# Reshaping a Minibinder for Dynein Light Chain

The target is a dynein light chain from Alveolata, and the binder is a 76-residue minibinder.

Target sequence: MFAKRGRFECQGVISLFKNERRSFCEVAQFIKKEFDKAFQGAWHVFVGKHFGAWVTYEAHKLVYFHIGQAGFLIYKHG

Starting binder sequence: QLIEAISPDGFLRTYFDENGNEVVYIDAADLSEEQKRVLARVFRELILRLFWDRVRVKVTEDKNGIRIIIEKIKPQ

Predicted structure:
Amino acid sequence: MFAKRGRFECQGVISLFKNERRSFCEVAQFIKKEFDKAFQGAWHVFVGKHFGAWVTYEAHKLVYFHIGQAGFLIYKHG
Amino acid sequence: QLIEAISPDGFLRTYFDENGNEVVYIDAADLSEEQKRVLARVFRELILRLFWDRVRVKVTEDKNGIRIIIEKIKPQ
């Protein structure tokens, strides 16, 4: 059974990247679009300075990393 | 250290090479060439967007993965 979900709206956050005014949501969307194109399945992306997450993911299809102060959670589910 | 990674299965690792450059290694043995290019492009883009003119980014591949080398550009 598949449930359709409403689309999350991008939340505006002051610039994440030095010398650029991109929201966390815009960066997450970039990553998701690239991953959805190159890898099968549905990918989910969180970008932010501080967040907690509790997710179900496919084995071996999750990575979390920081670049500078920005944290990135990328995983496949669905 | 510019990048910290937590990967439950060791997919993404970081270390410093002999010259002190930070290296991000991505295990990609089972990925196609196109998939490897996407990973390299995404990480390169993120790193350059955060550090702009303070780093130089080199990407190399071996048979098992992708190596992203981050060299700090020393100020004058």

Everything reported here, structures and outcomes alike, is computed from a model's score of the interface; nothing has been measured.

## The tail of the binder's first helix

The first candidate carries one edit, R49L. Binding to the target is examined for this variant, and the result is a predicted gain over the starting design. Residue 49 sits near the end of the binder's helix 1. The arginine lies against the target's F17, with its positive charge close to that of the target's R22. Leucine keeps F17 and adds L16. Removing the like charge while adding greasy contact probably helps. L49 is carried forward, and this design becomes the incumbent.

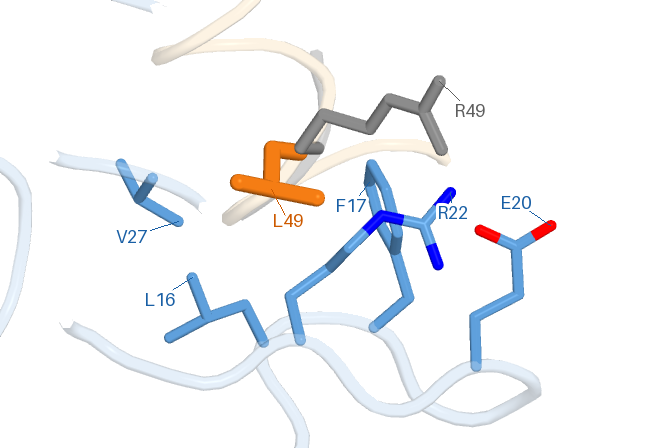
R49L beside the target's L16, F17 and R22, with the old side chain in gray, the new one in orange and the target's residues in blue. Here and below, any dashes link polar atoms that lie close in one sampled model; the text counts only contacts that most of the models share.

The next candidate, E4K/L31I/L49K, combines a strand edit, a loop edit and a return to positive charge at 49. Its binding outlook is likely negative. K4 keeps the backbone hydrogen bonding to the target's H66, and I31 still rests on F39. K49 keeps F17 but gives up L16; it gains a salt bridge with the target's E20 and a backbone hydrogen bond with K18, yet sits near R22. Repulsion from R22 may outweigh the new bonds, though three edits changed together. The incumbent stays.

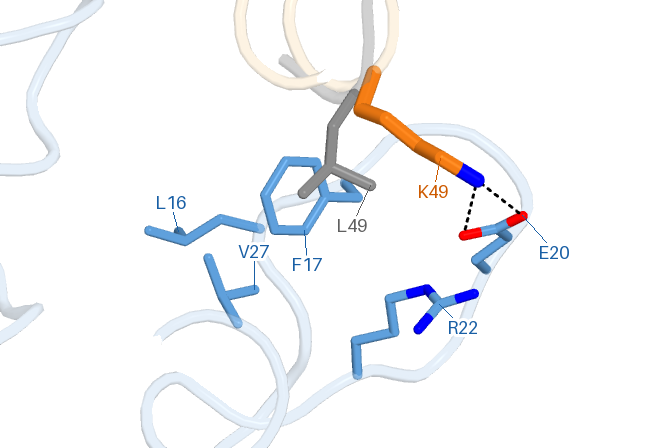
L49K near the target's F17, E20 and R22.

P8R/F11N/L50M follows, with two edits in the loop after strand 1 and one on the helix. The model suggests that this set leaves affinity for the target where it was. P8 loses its contact with the target's L62, and R8 comes only loosely near Y57. F11 rests on V63, while N11 makes just faint contact with H60, L62 and V63. On the helix, M50 keeps I67 and trades F72 for L16 and F17. The new helix contacts may offset the weaker loop. The incumbent is unchanged.

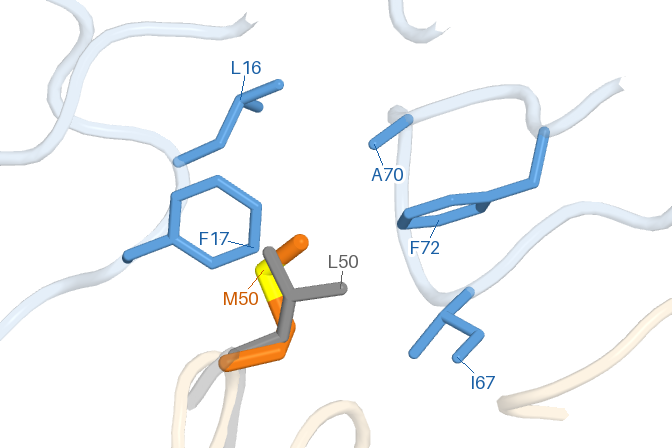
L50M among the target's L16, F17, I67 and F72.

## The helix face against F35 and F39

L39F is a single edit in the middle of helix 1. Binding to the target is examined for this variant, and the result is a predicted loss relative to the incumbent. Leucine lies against the target's F35 and F39, and phenylalanine touches the same pair, while the binder's Q35 gains contact with A38. The contact list therefore doesn't explain the drop; the larger ring may simply fit less well. L39 stays.

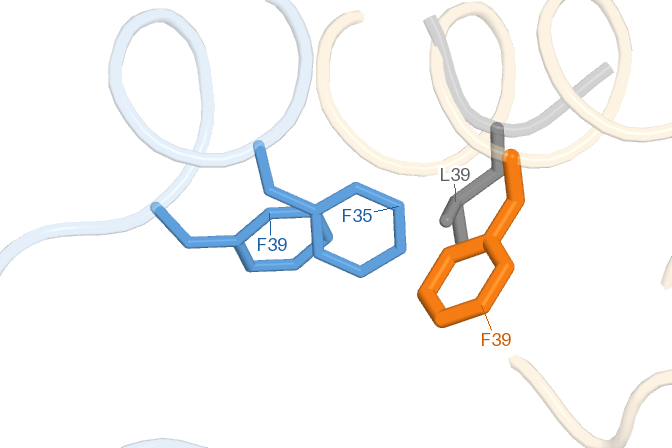
L39F facing the target's F35 and F39.

E4Q/I6L/L49E spreads its edits over strand 1 and the helix end. Its binding outlook is likely neutral. Q4 and L6 keep the backbone hydrogen bonds to the target's H66 and Y64, and L6 still touches Y64. E49 leaves L16 and F17 for R22, with a salt bridge and a side-chain hydrogen bond to R22's backbone. S7 gains contacts with V63 and Y64, while L50 loses F72. Opposite charge at R22 plausibly repays the lost greasy contact. The incumbent remains.

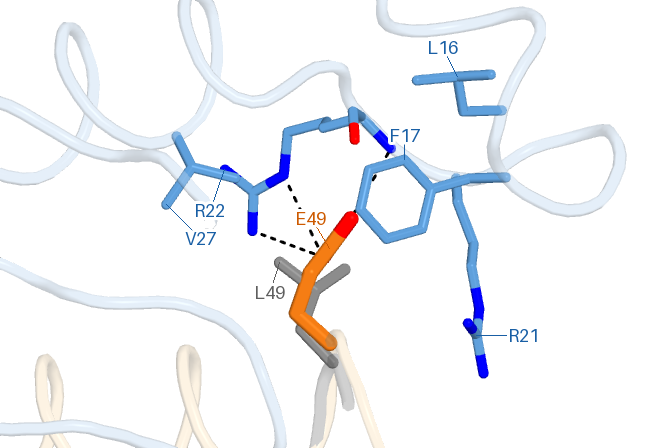
L49E near the target's L16, F17 and R22.

Q35K/L46F/L48A places three edits along the helix. The model suggests that it leaves affinity for the target far lower than before. Q35 makes a side-chain hydrogen bond to the backbone of the target's A38; K35 loses it and keeps only F39. F46 retains I31, F65, I67 and F72 and adds V27. A48 gives up a faint touch on F17, and V38 loses E34. The missing hydrogen bond may contribute, but no single edit can be blamed. The incumbent holds.

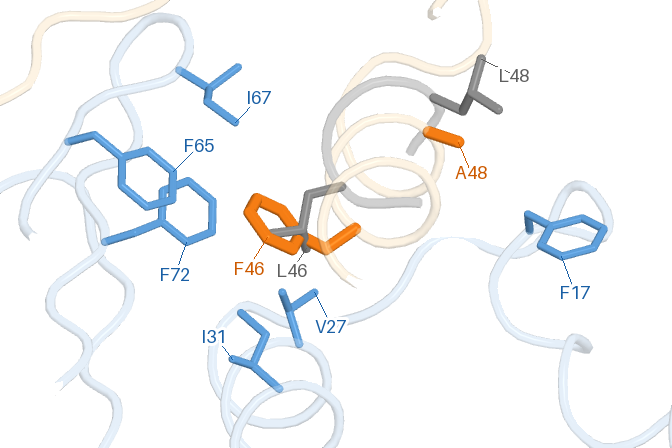
L46F and L48A, with the target's F17, V27, I31, F65 and F72.

L39H returns to position 39 alone. Binding to the target is examined for this variant, and the result is a large predicted loss relative to the incumbent. Histidine keeps the target's F39 but drops F35, while V42 gains I31. A polar ring is probably a poor match for two phenylalanines. L39 stays again.

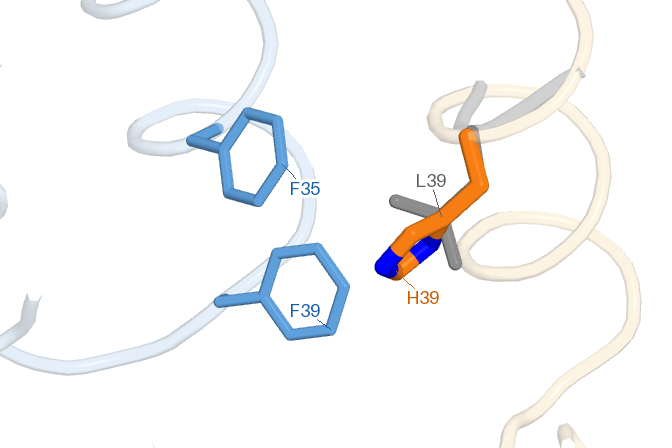
L39H facing the target's F35 and F39.

## From strand 2 to the helix end

L12I changes one residue in strand 2 of the binder. Its binding outlook is likely negative. Isoleucine keeps the target's V63 and gains F65, while I3 loses I67. These contacts don't clearly account for the decline, since the edited residue itself touches more than before. L12 is retained.

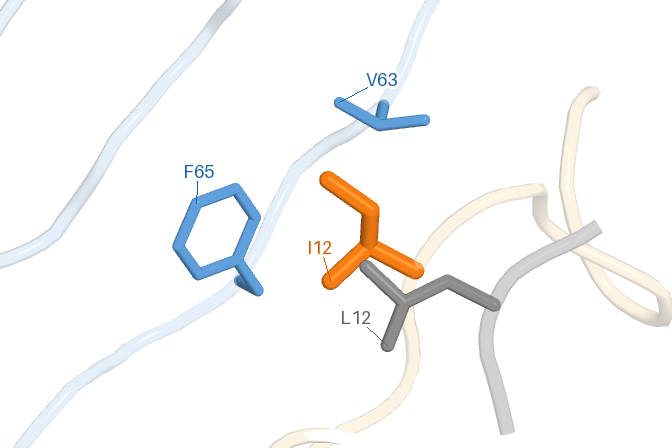
L12I beside the target's V63 and F65.

L49F/F51I/W52Y rebuilds the end of the helix and the loop after it. The model suggests that it leaves affinity for the target lower than before. F49 keeps F17 but loses L16. I51 keeps I67 but loses G68. W52 touches F17, and Y52 has no steady contact with the target. The reduced greasy contact may explain the result, without showing which edit matters most. The incumbent stands.

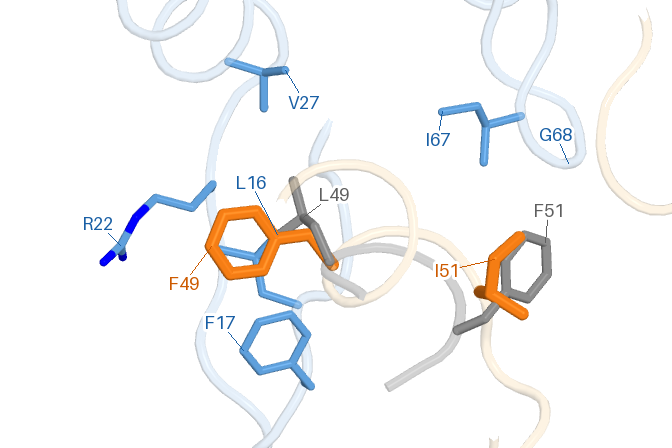
L49F and F51I near the target's L16, F17, I67 and G68.

L48F tests the neighboring helix position by itself. Binding to the target is examined for this variant, and the result is predicted parity with the incumbent. L48 has only a faint touch on the target's F17, and F48 has no steady contact. A side chain so little engaged probably has little to lose. L48 remains.

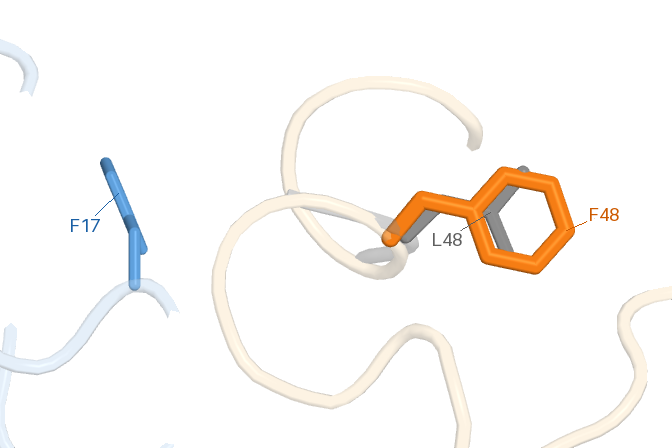
L48F near the target's F17.

S7T/D9E/E45R joins two loop edits to one on the helix. Its binding outlook is likely neutral. T7 exchanges a faint touch on L62 for firmer contact with V63. E9 still lies against H60 but loses the side-chain hydrogen bond D9 makes to that residue's backbone. R45 keeps F30 and gains a salt bridge with the target's E20, though it also sits near R22. Elsewhere, L49, L50 and W52 gain contacts with E20, F17 and N19, while L12 loses V63. Gains and losses may balance. The incumbent is kept.

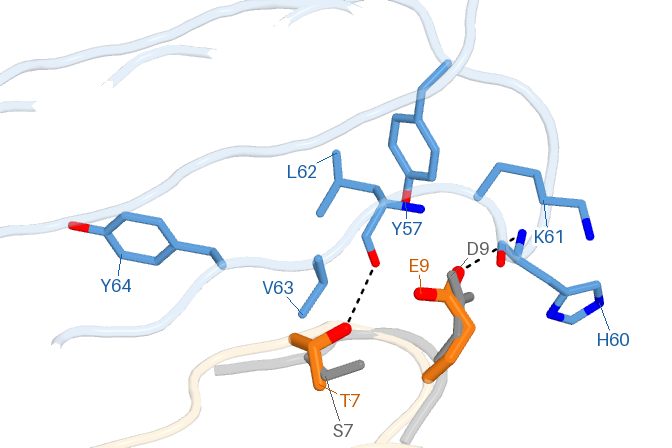
S7T and D9E near the target's H60, L62 and V63.

## The strand edge and the I67 pocket

E4R/E45T/L50M/F51L combines one strand edit with three on the helix. The model suggests that it leaves affinity for the target higher than before. R4 keeps the backbone hydrogen bonding to H66, and T45 keeps F30. M50 retains I67 and F72 and adds A70. L51 holds I67 but loses G68, while I3 and L46 both lose I67. The extra greasy contact at M50 may help, but the four edits can't be separated. All four are carried forward, alongside L49, in a new incumbent.

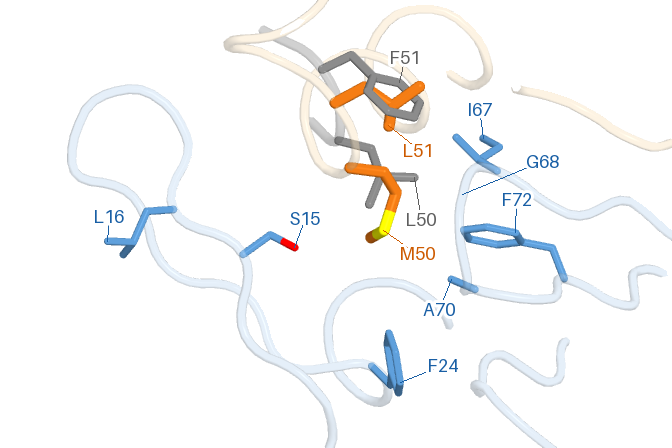
L50M and F51L around the target's I67, G68, A70 and F72.

I3V/I6E/L12I/W52P works mostly on the strands. Binding to the target is examined for this variant, and the result is predicted parity with the incumbent. V3 gains firmer contact with I67, E6 keeps both its backbone hydrogen bonding and its contact with Y64, and I12 keeps V63. W52 touches L16 and F17 and makes a side-chain hydrogen bond to L16's backbone; P52 retains only a faint touch on F17. New contacts from I47 to I67 and from M50 to V27 may compensate. Nothing is carried forward.

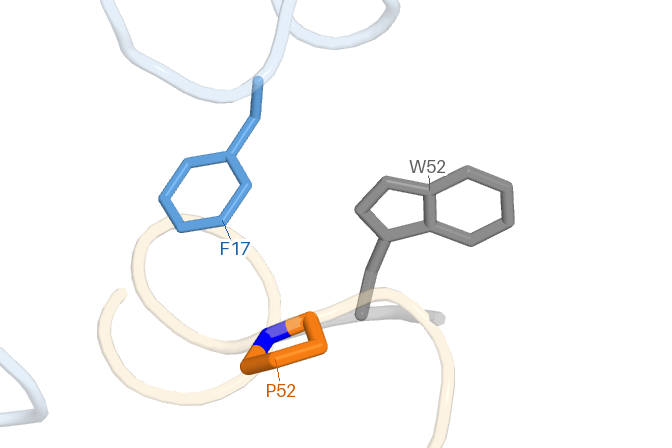
W52P near the target's F17, with the old binder laid onto the new pose.

I3Y/Q35G/I47W/W52M changes strand, helix and loop together. Its binding outlook is strongly negative. Y3 swaps faint touches on H66 and I67 for one on Y64. G35 loses the hydrogen bond to A38's backbone and nearly all contact with F39. W47 gains F65 and I67, while M52 keeps F17 but loses L16 and its hydrogen bond. The binder also shifts on the target, and V42 loses F30, though L12 gains F65 and V38 gains F39. Glycine has no side chain to replace glutamine's bond, which may be part of the cause. The incumbent stays.

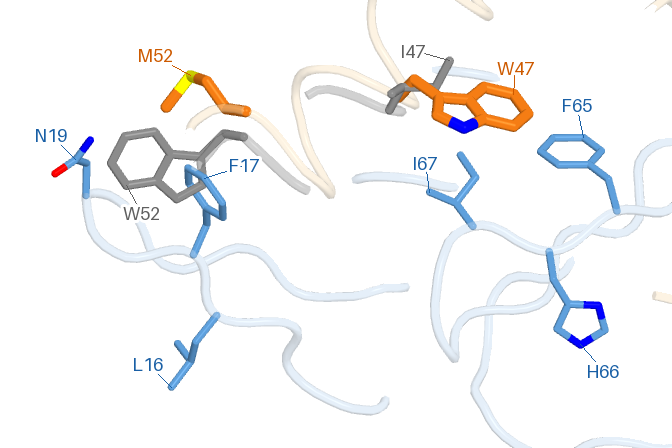
I47W and W52M near the target's L16, F17, F65 and I67.

I6E now appears alone. The model suggests that it leaves affinity for the target where it was. E6 keeps the backbone hydrogen bonding to Y64 and the contact with that residue, while I3, S7 and L12 gain I67, V63 and F65. The backbone bonds don't rely on the side chain's identity, which may be why the swap is tolerated. I6 stays.

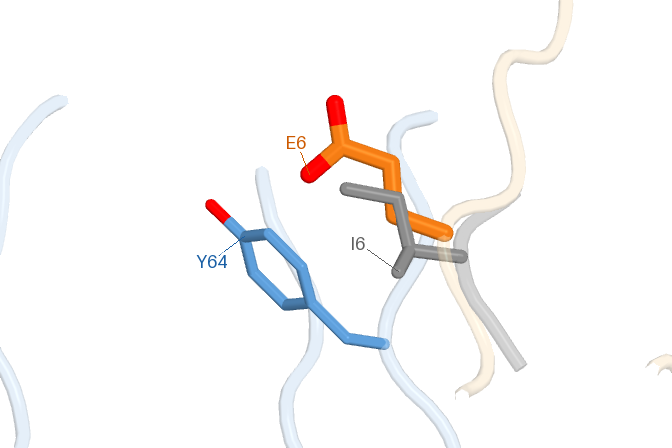
I6E beside the target's Y64.

## The helix core and its supports

L46I is a single edit at the center of the helix's greasy face. Binding to the target is examined for this variant, and the result is predicted parity with the incumbent. Isoleucine keeps I31, F65 and F72 and adds F30 and I67, while V42 gains I31. The two side chains are alike in size and greasiness, so both plausibly suit the site. L46 remains.

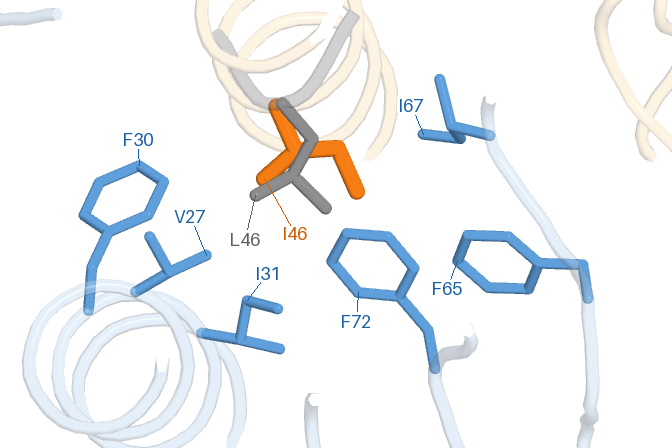
L46I among the target's F30, I31, F65, I67 and F72.

Q35R/R41G/L49S makes three edits along the helix. Its binding outlook is strongly negative. R35 keeps both the side-chain hydrogen bond to A38's backbone and the contact with F39. G41 loses R41's salt bridge with the target's E34. S49 trades R22 and V27 for L16 and F17, and M50 loses F72. The lost charge pair is a likely contributor, though not an isolated one. The incumbent holds.

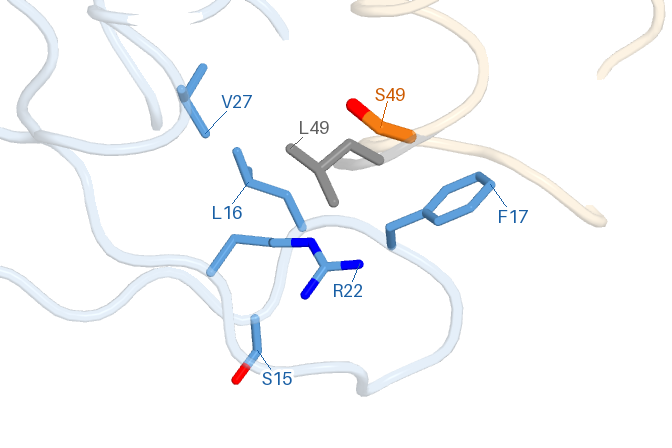
L49S near the target's L16, F17, R22 and V27.

I47N is a lone edit on the helix. The model suggests that it leaves affinity for the target far lower than before. I47 only grazes the target's I67, and N47 has no steady contact, yet the binder shifts. P8 loses L62, L46 loses F65 and M50 loses I67, though M50 gains F24 and V27 and L49 gains F30. A polar side chain may be unwelcome beside this greasy surface. I47 stays.

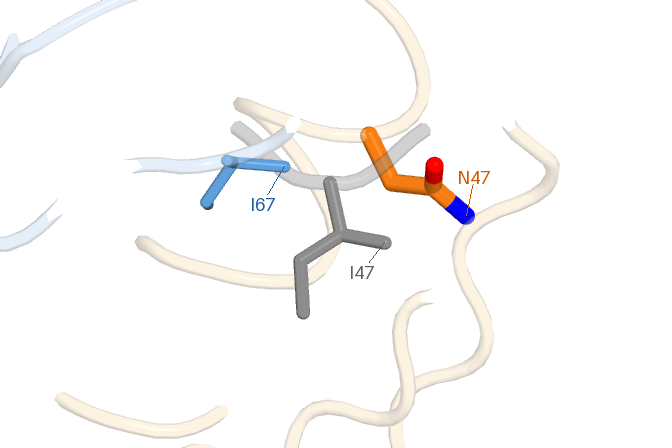
I47N near the target's I67.

L31K/L46I/D53G pairs two loop edits with the isoleucine at 46. Binding to the target is examined for this variant, and the result is a predicted gain over the incumbent. K31 still rests on F39, and residue 53 has no steady contact before or after. I46 adds F30 and I67, L12 gains F65 and M50 gains V27. Because L46I alone gives parity, it doesn't explain the gain by itself, and the contacts don't settle what does. All three edits are carried forward.

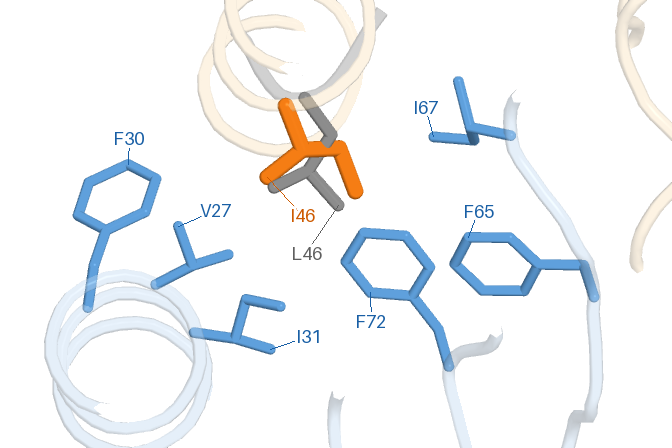
L46I among the target's F30, I31, F65, I67 and F72.

This last design is the overall best, predicted to bind far better than the starting design. It combines E4R, L31K, E45T, L46I, R49L, L50M, F51L and D53G.

Final binder sequence: QLIRAISPDGFLRTYFDENGNEVVYIDAADKSEEQKRVLARVFRTIILLMLWGRVRVKVTEDKNGIRIIIEKIKPQ

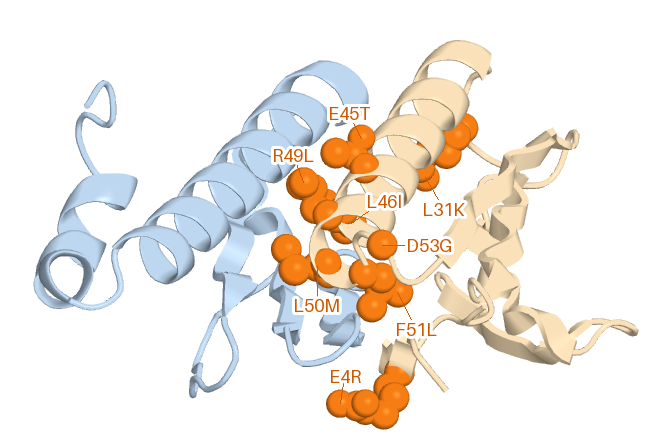
The whole complex, with the target in pale blue, the binder in pale orange and the side chains that differ from the start as orange spheres.

## What this target wants from a binder

The predictions favor a greasy helix face. Position 46 accepts leucine or isoleucine against F30, I31, F65, I67 and F72. Methionine at 50 and leucine at 51 belong to the best design, though neither is tested alone. Position 39 favors leucine: phenylalanine and histidine both lose there as single edits. Position 47 favors isoleucine over asparagine despite its slight contact.

Polar support matters at the helix's other edge. R41 pairs with E34, and Q35 bonds to A38's backbone. Replacing either appears only in heavily losing combinations, so their separate worth is uncertain; arginine at 35 keeps the bond and still sits in one.

At 49, leucine is favored over arginine. Glutamate, facing R22, appears in a combination at parity, whereas lysine, phenylalanine and serine appear in losing ones.

Strand 1 is more forgiving. Positions 4 and 6 hold the target through backbone hydrogen bonds, and position 6 accepts glutamate alone. Position 12 is less clear: isoleucine loses alone but reaches parity in a combination. Position 48 tolerates phenylalanine.

What the predictions advise against is polarity at 39 or 47, a bulky ring at 39, and, more tentatively, positive charge at 49 near R22.